The target was the sulfur carrier protein ThiS from Verrucomicrobiae: MQVTVNGTPTQFSGTSSTVAALLDFLGLAGKPVVVELNQRALFPRELASTPLAEGDVLELVQITAGG

The starting design was an antibody Fv: VH: EVQLVQSGAEVKKPGSSVKVSCKASGGIFIYYDSSWVRQAPGQGLEWMGGIIPILEIINYAQKFQGRVTITADESTSTAYMELSSLRSEDTAVYYCARIYIMDDPEIPPEVSWGQGTLVTVSS VL: NFMLTQPHSVSESPGKTVTISCTRSSGSISSNYVYWYQQRPGSAPTTVIYRDSNRPSGVPDRFSGSIDSSSNSASLTISGLKTEDEADYYCQSSEDNKFIWVFGGGTKLTVL

Predicted starting complex, target first:
Amino acid sequence: MQVTVNGTPTQFSGTSSTVAALLDFLGLAGKPVVVELNQRALFPRELASTPLAEGDVLELVQITAGG
Amino acid sequence: EVQLVQSGAEVKKPGSSVKVSCKASGGIFIYYDSSWVRQAPGQGLEWMGGIIPILEIINYAQKFQGRVTITADESTSTAYMELSSLRSEDTAVYYCARIYIMDDPEIPPEVSWGQGTLVTVSS
Amino acid sequence: NFMLTQPHSVSESPGKTVTISCTRSSGSISSNYVYWYQQRPGSAPTTVIYRDSNRPSGVPDRFSGSIDSSSNSASLTISGLKTEDEADYYCQSSEDNKFIWVFGGGTKLTVL
């Protein structure tokens, strides 16, 4: 499937089509990242249960300690 | 503009607990590191811990591990700090402080401070 | 993980310039942003510098922050000292790649 990540079209093929699987695919699993899926912020507890769909738009913000 | 309003001063006996609140007005609460900092009379600032709701992160300073509990109520934009097993050396002003953690040029990552809450522990 | 060391006190005359140092004991001062807080007696701290060198709205441009990687330190410089600048000043940083705050010991500025 194709999604947009930070404005860049991204082809994703994982073992599941969840947001958590996409983060693992991008090498971001376990990092302090805020995910916005179609302009809705997701808590970490929602990542494994939130499905991705073709054409979904994600904004990923990696957070640095101290601002 | 973000304003942080803390609960009022408390007088406590040794061995008891205190819970201080910090209500934020302004900003989206889950996007902030809400931290607690204390200051004993004549002493410097001491970080106790913090909570970052959008990341589901709660951190405690090692000195307070096991005695401090930090929570948040997103629906009321309120952070809480509870300190248990109080001693006389816990007499201090307790501040909440917060910083925006997202990268937004319209929201400078300045630290905002509450007015402070005096907690006096005496027998 | 590390300590931030500040001088206990500094003093200077009105109209002059003072610099308050903040030295990191281990790791690089440049690994995380440094913040500076002013605290007048009986009041809560207020931010005077964020992210090393930026001033919040309302903070006079006579307050400046800088980083010196060679001495592994940050500095707060206050030019054109006024009697209202008499306060305690704290630097603060964070542990690398963590959301753990570290304060310096504080510096009492006296304006004589």
């Amino acid at each position: 499937m194709q999604v947009t990540v930070n404005g860049t079209p991204t082809q994703f093929s994982g073992t599941s089509s969840t947001v958590a699987a996409l983060l693992d695919f991008l090498g971001l699993a376990g990092k302090p990242v805020v995910v916005e899926l179609n302009q809705r912020a997701l808590f970490p507890r929602e990542l494994a249960s939130t499905p991705l769909a073709e054409g979904d738009v994600l904004e990923l913000v990696q957070i640095t300690a101290g601002g | 503009e973000v304003q942080l309003v803390q609960s009022g001063a408390e007088v406590k006996k040794p061995g008891s607990s205190v819970k201080v609140s910090c209500k934020a007005s302004g900003g989206i609460f889950i996007y902030y590191d809400s931290s607690w900092v204390r200051q004993a009379p004549g002493q410097g600032l001491e970080w106790m811990g913090g909570i970052i709701p959008i990341l589901e992160i709660i951190n405690y300073a090692q000195k307070f591990q096991g005695r401090v509990t930090i929570t948040a109520d997103e629906s009321t934009s309120t952070a809480y700090m509870e300190l248990s097993s109080l001693r006389s050396e816990d007499t201090a002003v307790y501040y909440c402080a917060r910083i925006y953690i997202m990268d937004d040029p319209e929201i400078p990552p300045e630290v905002s401070w509450g007015q402070g809450t005096l907690v006096t522990v005496s027998s | 993980n590390f300590m931030l060391t500040q001088p206990h006190s500094v003093s200077e005359s009105p109209g002059k310039t003072v610099t308050i140092s903040c030295t990191r004991s281990s790791g690089s001062i440049s690994s995380n942003y440094v913040y500076w807080y002013q605290q007048r007696p009986g009041s809560a701290p207020t931010t005077v510098i964020y992210r090393d060198s930026n001033r919040p709205s309302g903070v006079p441009d006579r307050f400046s922050g800088s980083i010196d990687s060679s001495s592994n330190s940050a500095s707060l410089t206050i030019s054109g000292l006024k009697t209202e600048d008499e306060a305690d000043y704290y630097c603060q940083s964070s542990e690398d790649n963590k959301f753990i705050w570290v304060f310096g010991g504080g510096t009492k500025l006296t304006v004589l």

Every structure and binding effect described here was predicted by computation, and none was measured in a laboratory.

The first step was F to Y at position L:99 (H: and L: mark the antibody's heavy and light chains, target residues have no prefix, and each chain is numbered sequentially). This CDR-L3 phenylalanine rested against P32, I63 and A65. The variant underperformed in silico, so the starting design remained the current lead. Tyrosine kept only A65, suggesting that its hydroxyl suited this nonpolar patch poorly.

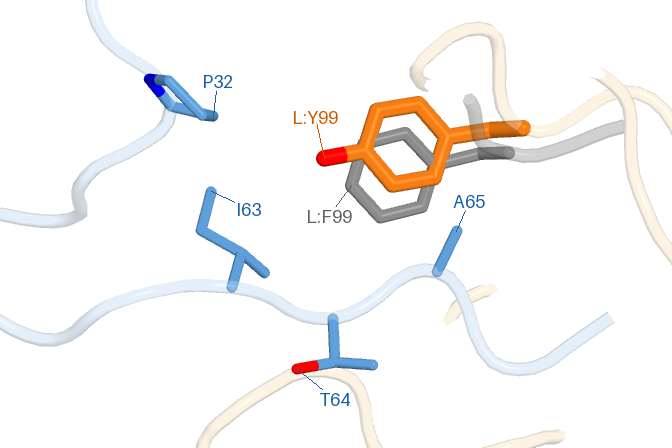
F to Y at L:99 near P32, I63, T64 and A65, with the old side chain gray, the new one orange and target residues blue. Dashes in these pictures mark polar contacts in a single prediction; the text counts only contacts that most of the models share.

The next step combined I to V at H:99, Y to F at L:35 and N to Y at L:97. L:Y35 hydrogen-bonded to the G66 backbone, while the others grazed the target's C-terminal tail. The set was predicted to be neutral and was not kept. Phenylalanine lost the hydrogen bond, which was either dispensable or offset by the other replacements.

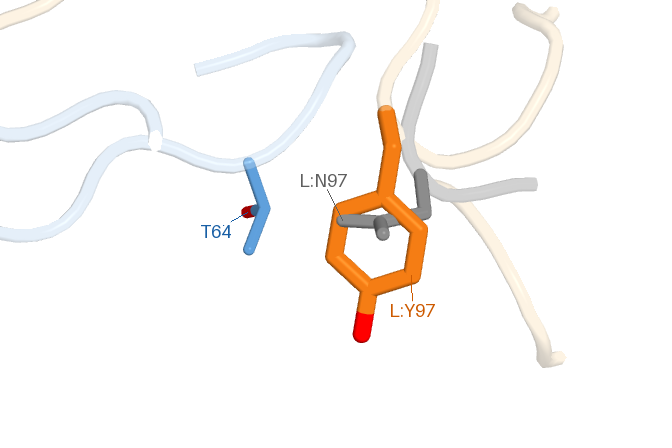
N to Y at L:97, beside T64.

Then came L to W at H:55, D to Y at H:103 and R to L at L:51. H:L55, in CDR-H2, nestled against P32, V34 and I63, L:R51 hydrogen-bonded to the G67 backbone, and H:D103 had no lasting contact. By the model, this variant was much less likely to bind. It could not be placed reliably; crowding by tryptophan was one possible cause.

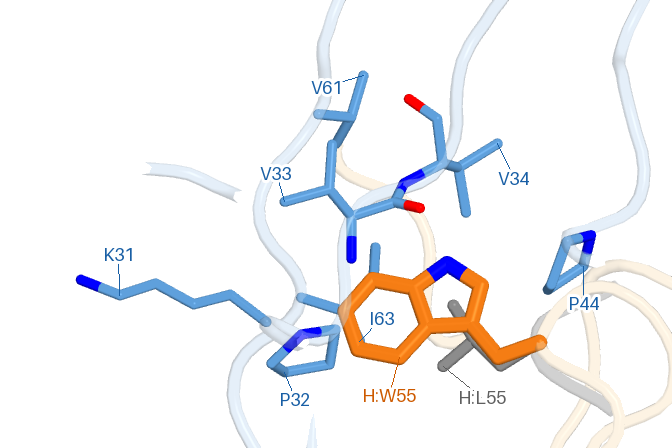
L to W at H:55, overlaid on the earlier design's pose near P32, V34 and I63.

Step four changed Y to H at H:31, a CDR-H1 residue lying against A41. The result was expected to be a weaker binder. Its placement was uncertain, so contacts could not explain why the smaller, more polar ring fared worse.

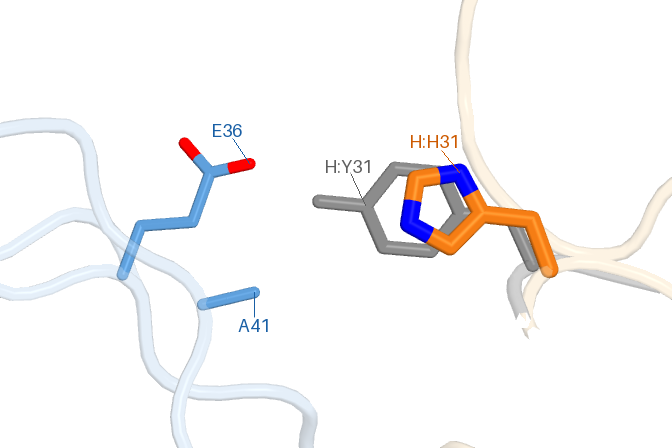
Y to H at H:31, near E36 and A41.

Step five joined I to V at H:54, L to F at H:55 and K to R at L:98. H:I54 covered V34 and F43, beside the leucine's patch, and L:K98 skimmed A65. The combination was predicted to be strongly deleterious. No dependable binding arrangement emerged, and this step alone could not apportion the blame.

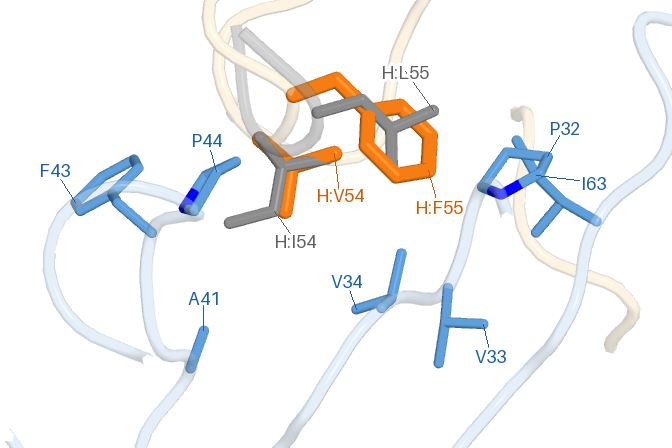
L to F at H:55 and I to V at H:54, near P32, V34, F43 and I63.

Step six tried S to Y at L:94, where the CDR-L3 serine touched A65. The variant was expected to be a stronger binder and became the current lead. Tyrosine also lay against A65, perhaps giving the tail a broader surface to rest on, although H:Y31 lost A41 and H:L55 lost V34.

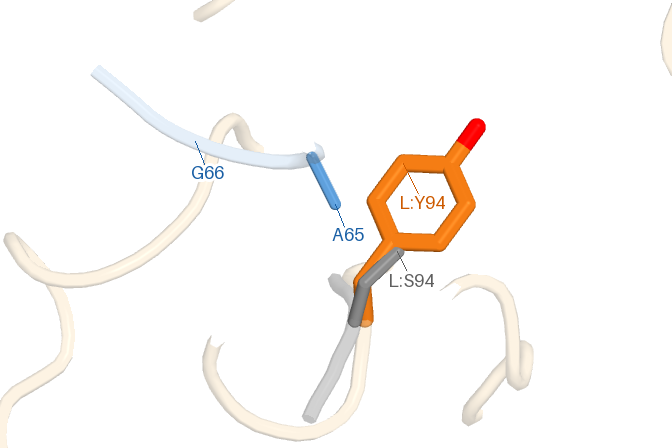
S to Y at L:94, beside A65 and G66.

On that background came D to T at H:104, E to D at H:106 and S to G at L:30, all at residues without steady target contact. The variant underperformed badly in silico. The glycine brushed G67, while H:L55 lost P32 and V33, possibly because altered loops shifted the target.

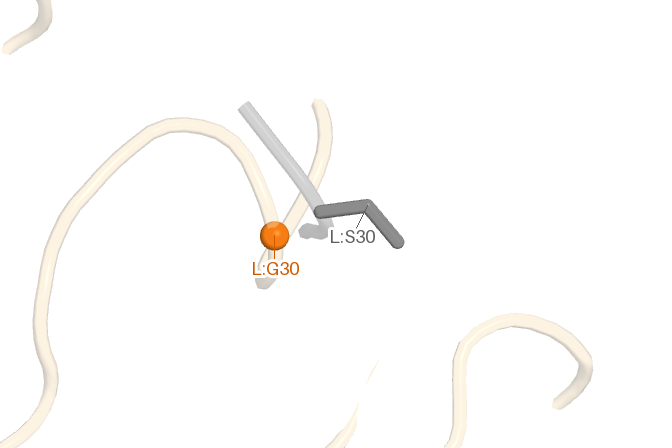
S to G at L:30.

Step eight was I to E at H:99, a CDR-H3 residue with no regular contact in the current lead. It was predicted to be neutral and was set aside. Glutamate did not engage the target either, which probably explained why its charge was tolerated.

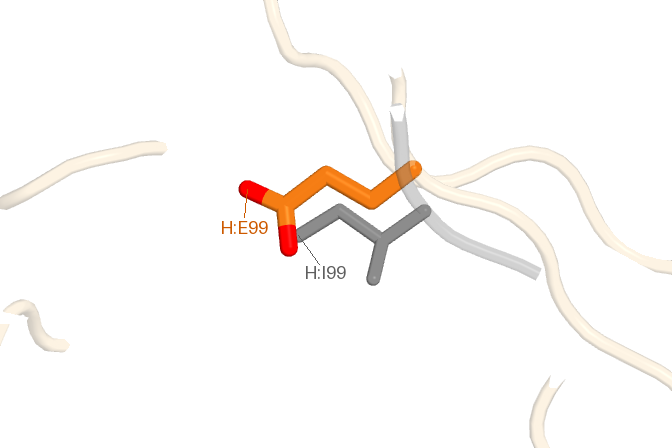
I to E at H:99.

Step nine made L to I at H:55, I to P at H:101 and S to N at L:31. The leucine touched P32, V33 and I63, the isoleucine met I63, and the serine grazed G66 and G67. The model made this variant less likely to bind. H:I55 traded V33 for V34 and proline kept I63, so altered branching or a constrained CDR-H3 may have mattered more than lost contact.

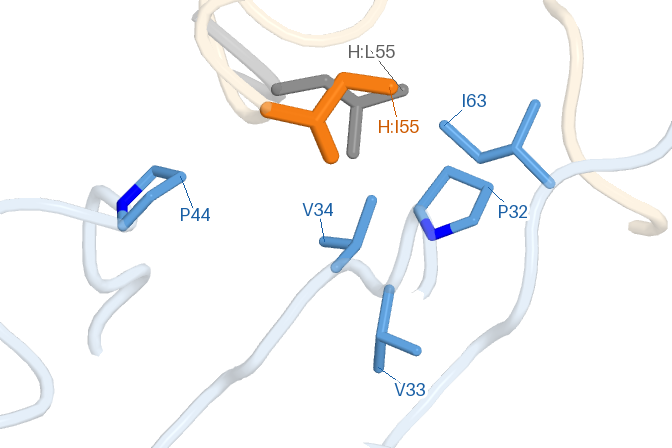
L to I at H:55, near P32, V33, V34 and I63.

Next, I to V at H:54 returned alone, shortening the side chain over V34 and F43. It performed on a par with the current lead in silico and was not adopted. Valine held V34 but lost F43, suggesting that the extra reach was not essential.

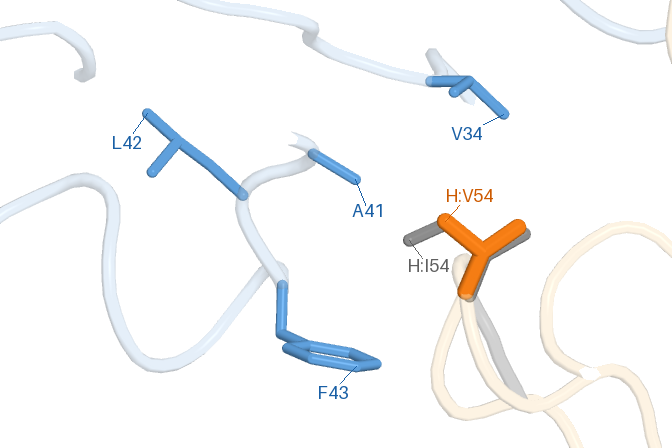
I to V at H:54, near V34 and F43.

Step eleven brought I to M at H:30, L to V at H:55 and I to F at H:101. H:I30 leaned on F43, and the other two shared I63. A much weaker binder was expected. Methionine kept F43 and valine met P32, V34 and I63, but phenylalanine left I63 and only skimmed T64 and A65. That lost packing may have contributed.

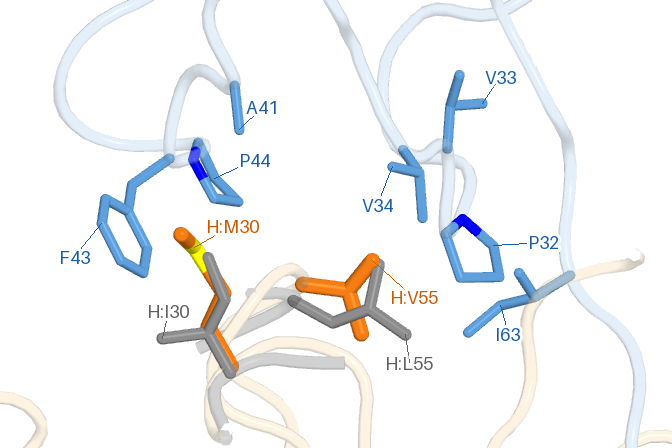
L to V at H:55 and I to M at H:30, near P32, V34, F43 and I63.

Step twelve changed S to I at L:31, at the fringe of G66 and G67. Predicted binding hardly moved, and the current lead stayed. Isoleucine made the same glancing contacts, plausibly because glycines offer little for a hydrophobic side chain to grip.

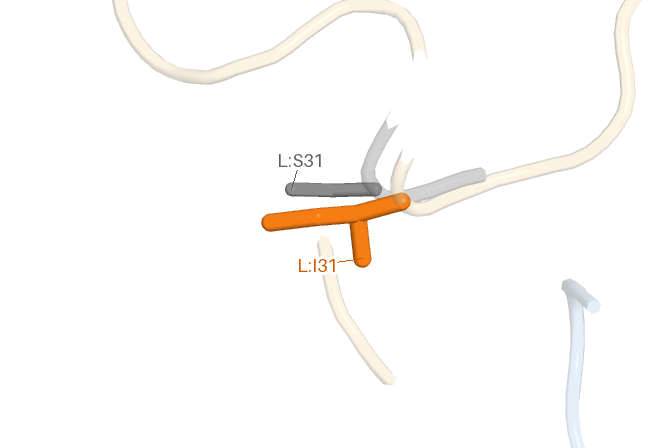
S to I at L:31.

Step thirteen combined E to Y at H:56, Y to N at L:33 and F to I at L:99. H:E56 lay along F43, P44 and R45, forming a salt bridge with R45 and a hydrogen bond to its backbone. L:Y33 covered G66 and G67, and L:F99 covered I63 and A65. The variant was far less likely to bind, by the model. It found no trustworthy placement, perhaps because the charge pair and aromatic packing were removed together.

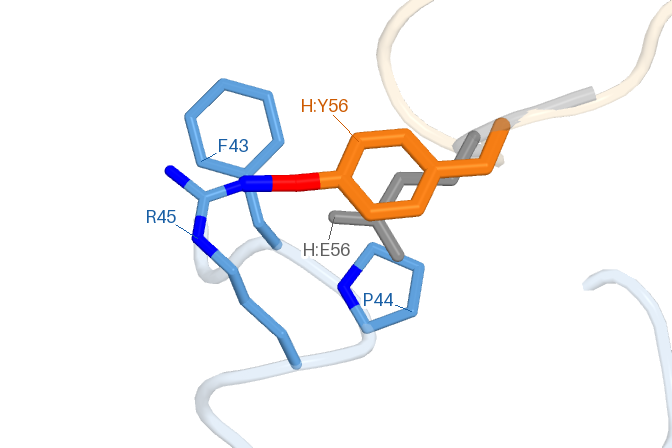
E to Y at H:56, near F43, P44 and R45.

Then came D to N at L:52, a CDR-L2 residue with no persistent target contact. This replacement was predicted to be beneficial and was carried forward. Asparagine made no steady contact either, leaving the gain unexplained, although removing a negative charge beside L:R51 might have suited the target's C-terminal carboxylate.

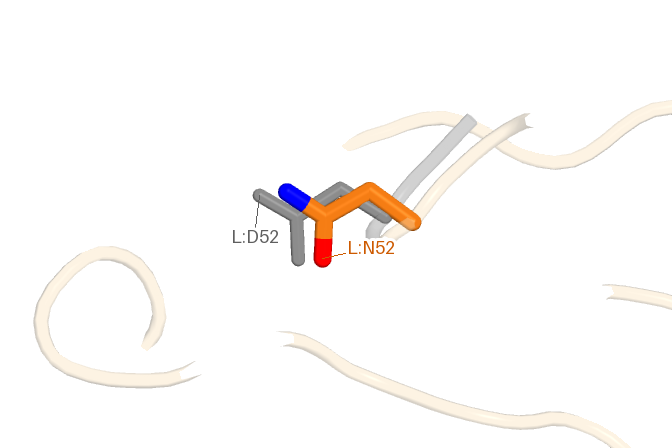
D to N at L:52.

Step fifteen was P to S at H:109, a CDR-H3 residue that did not engage the target. The variant was expected to be a far weaker binder. Serine also stayed clear, but L:Y35 and L:Y94 lost G66 while L:Y33 gained A65. Proline's rigidity may have maintained a loop shape that positioned the tail.

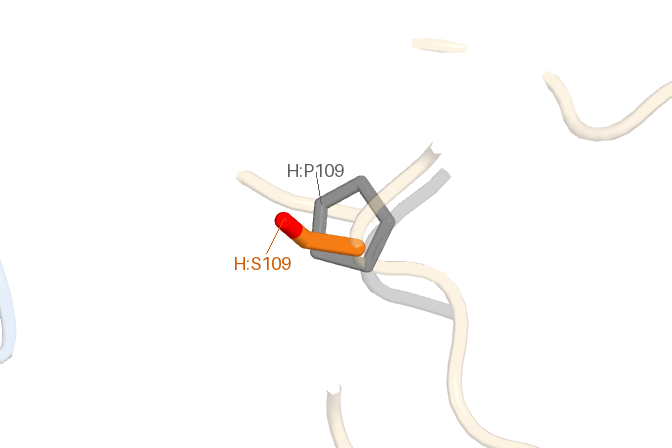
P to S at H:109.

Step sixteen isolated L to F at H:55, where leucine fitted against P32, V33 and I63. It was predicted to be severely deleterious. As with the earlier aromatic variants here, no reliable complex emerged, suggesting too little room for a ring.

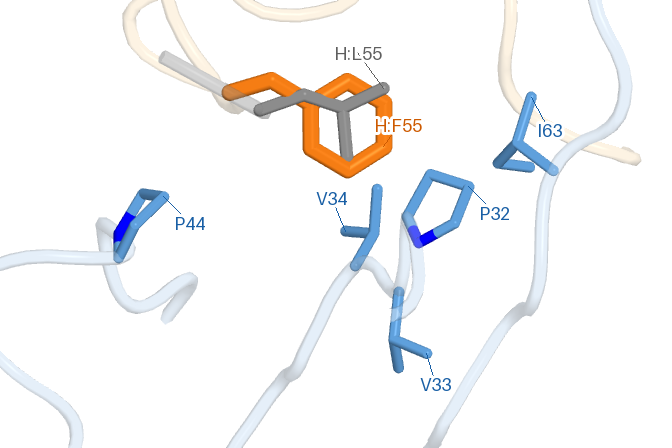
L to F at H:55, near P32, V33, V34 and I63.

Step seventeen made S to Y at H:34, Y to F at H:100 and E to D at H:106, none at a steady contact. The variant outperformed the current lead in silico and took its place. The new residues also stayed off the target, so better loop support was only a guess, and no single replacement earned the credit.

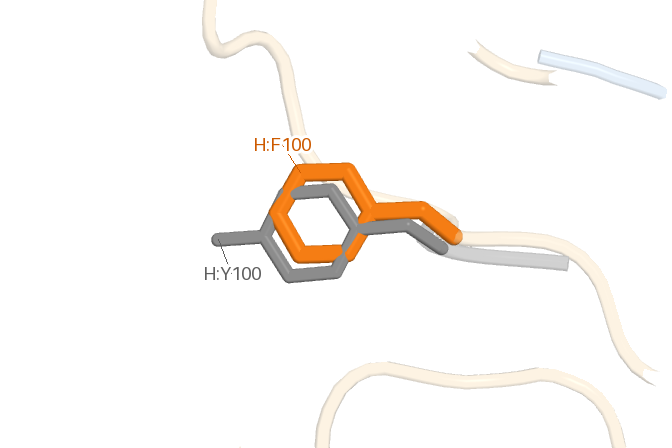
Y to F at H:100.

Step eighteen tried E to W at H:56, Y to H at L:33 and K to W at L:98. The glutamate paired with R45, the tyrosine rested on G67, and the lysine grazed A65. This variant underperformed by a wide margin in silico. Histidine hydrogen-bonded to the G66 backbone and L:W98 had no lasting contact. H:W56 merely brushed R45, making the loss of glutamate's interactions a plausible cause.

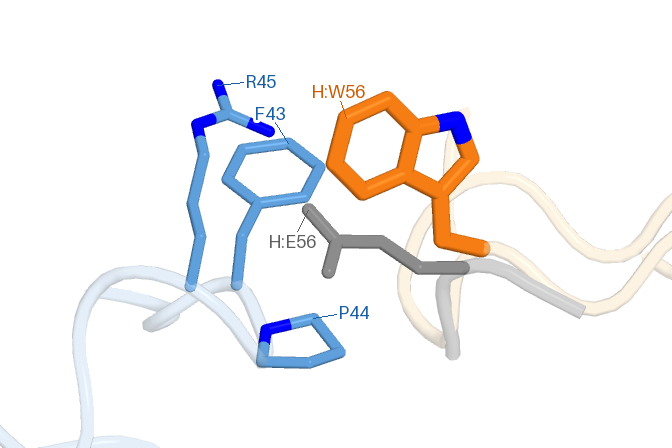
E to W at H:56, near F43, P44 and R45.

The best design therefore came from step seventeen. It carried S to Y at L:94, D to N at L:52, S to Y at H:34, Y to F at H:100 and E to D at H:106. Its interface was modelled with confidence, and it was expected to be a much stronger binder than the starting design.

Its sequence was: VH: EVQLVQSGAEVKKPGSSVKVSCKASGGIFIYYDYSWVRQAPGQGLEWMGGIIPILEIINYAQKFQGRVTITADESTSTAYMELSSLRSEDTAVYYCARIFIMDDPDIPPEVSWGQGTLVTVSS VL: NFMLTQPHSVSESPGKTVTISCTRSSGSISSNYVYWYQQRPGSAPTTVIYRNSNRPSGVPDRFSGSIDSSSNSASLTISGLKTEDEADYYCQSYEDNKFIWVFGGGTKLTVL

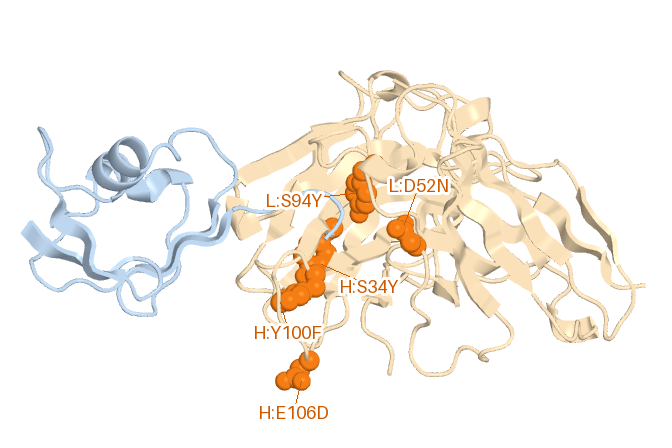
The whole final complex, with the target pale blue, the binder pale orange and side chains that differ from the start as orange spheres.

So what did ThiS want from a binder? Over its hydrophobic face, the predictions favored nonaromatic, nonpolar side chains: H:I30 on F43, H:I54 on V34 and F43, H:L55 on P32, V33 and I63, H:I101 on I63, and H:M102 on V34 and V61. Beside these, they favored H:E56 paired with R45, and H:Y31, which hydrogen-bonded to E36 in the best design. Along the tail, they favored aromatic surfaces from L:F99, L:Y94 and L:Y33, accompanied by hydrogen bonds from L:Y35 and L:R51 to the target's backbone. Away from direct contact, they preferred asparagine to aspartate at L:52 and proline to serine at H:109. They argued against a ring at H:55, tyrosine at L:99, histidine at H:31 and, on the evidence of combined replacements only, trading the charge at H:56 for aromatic bulk.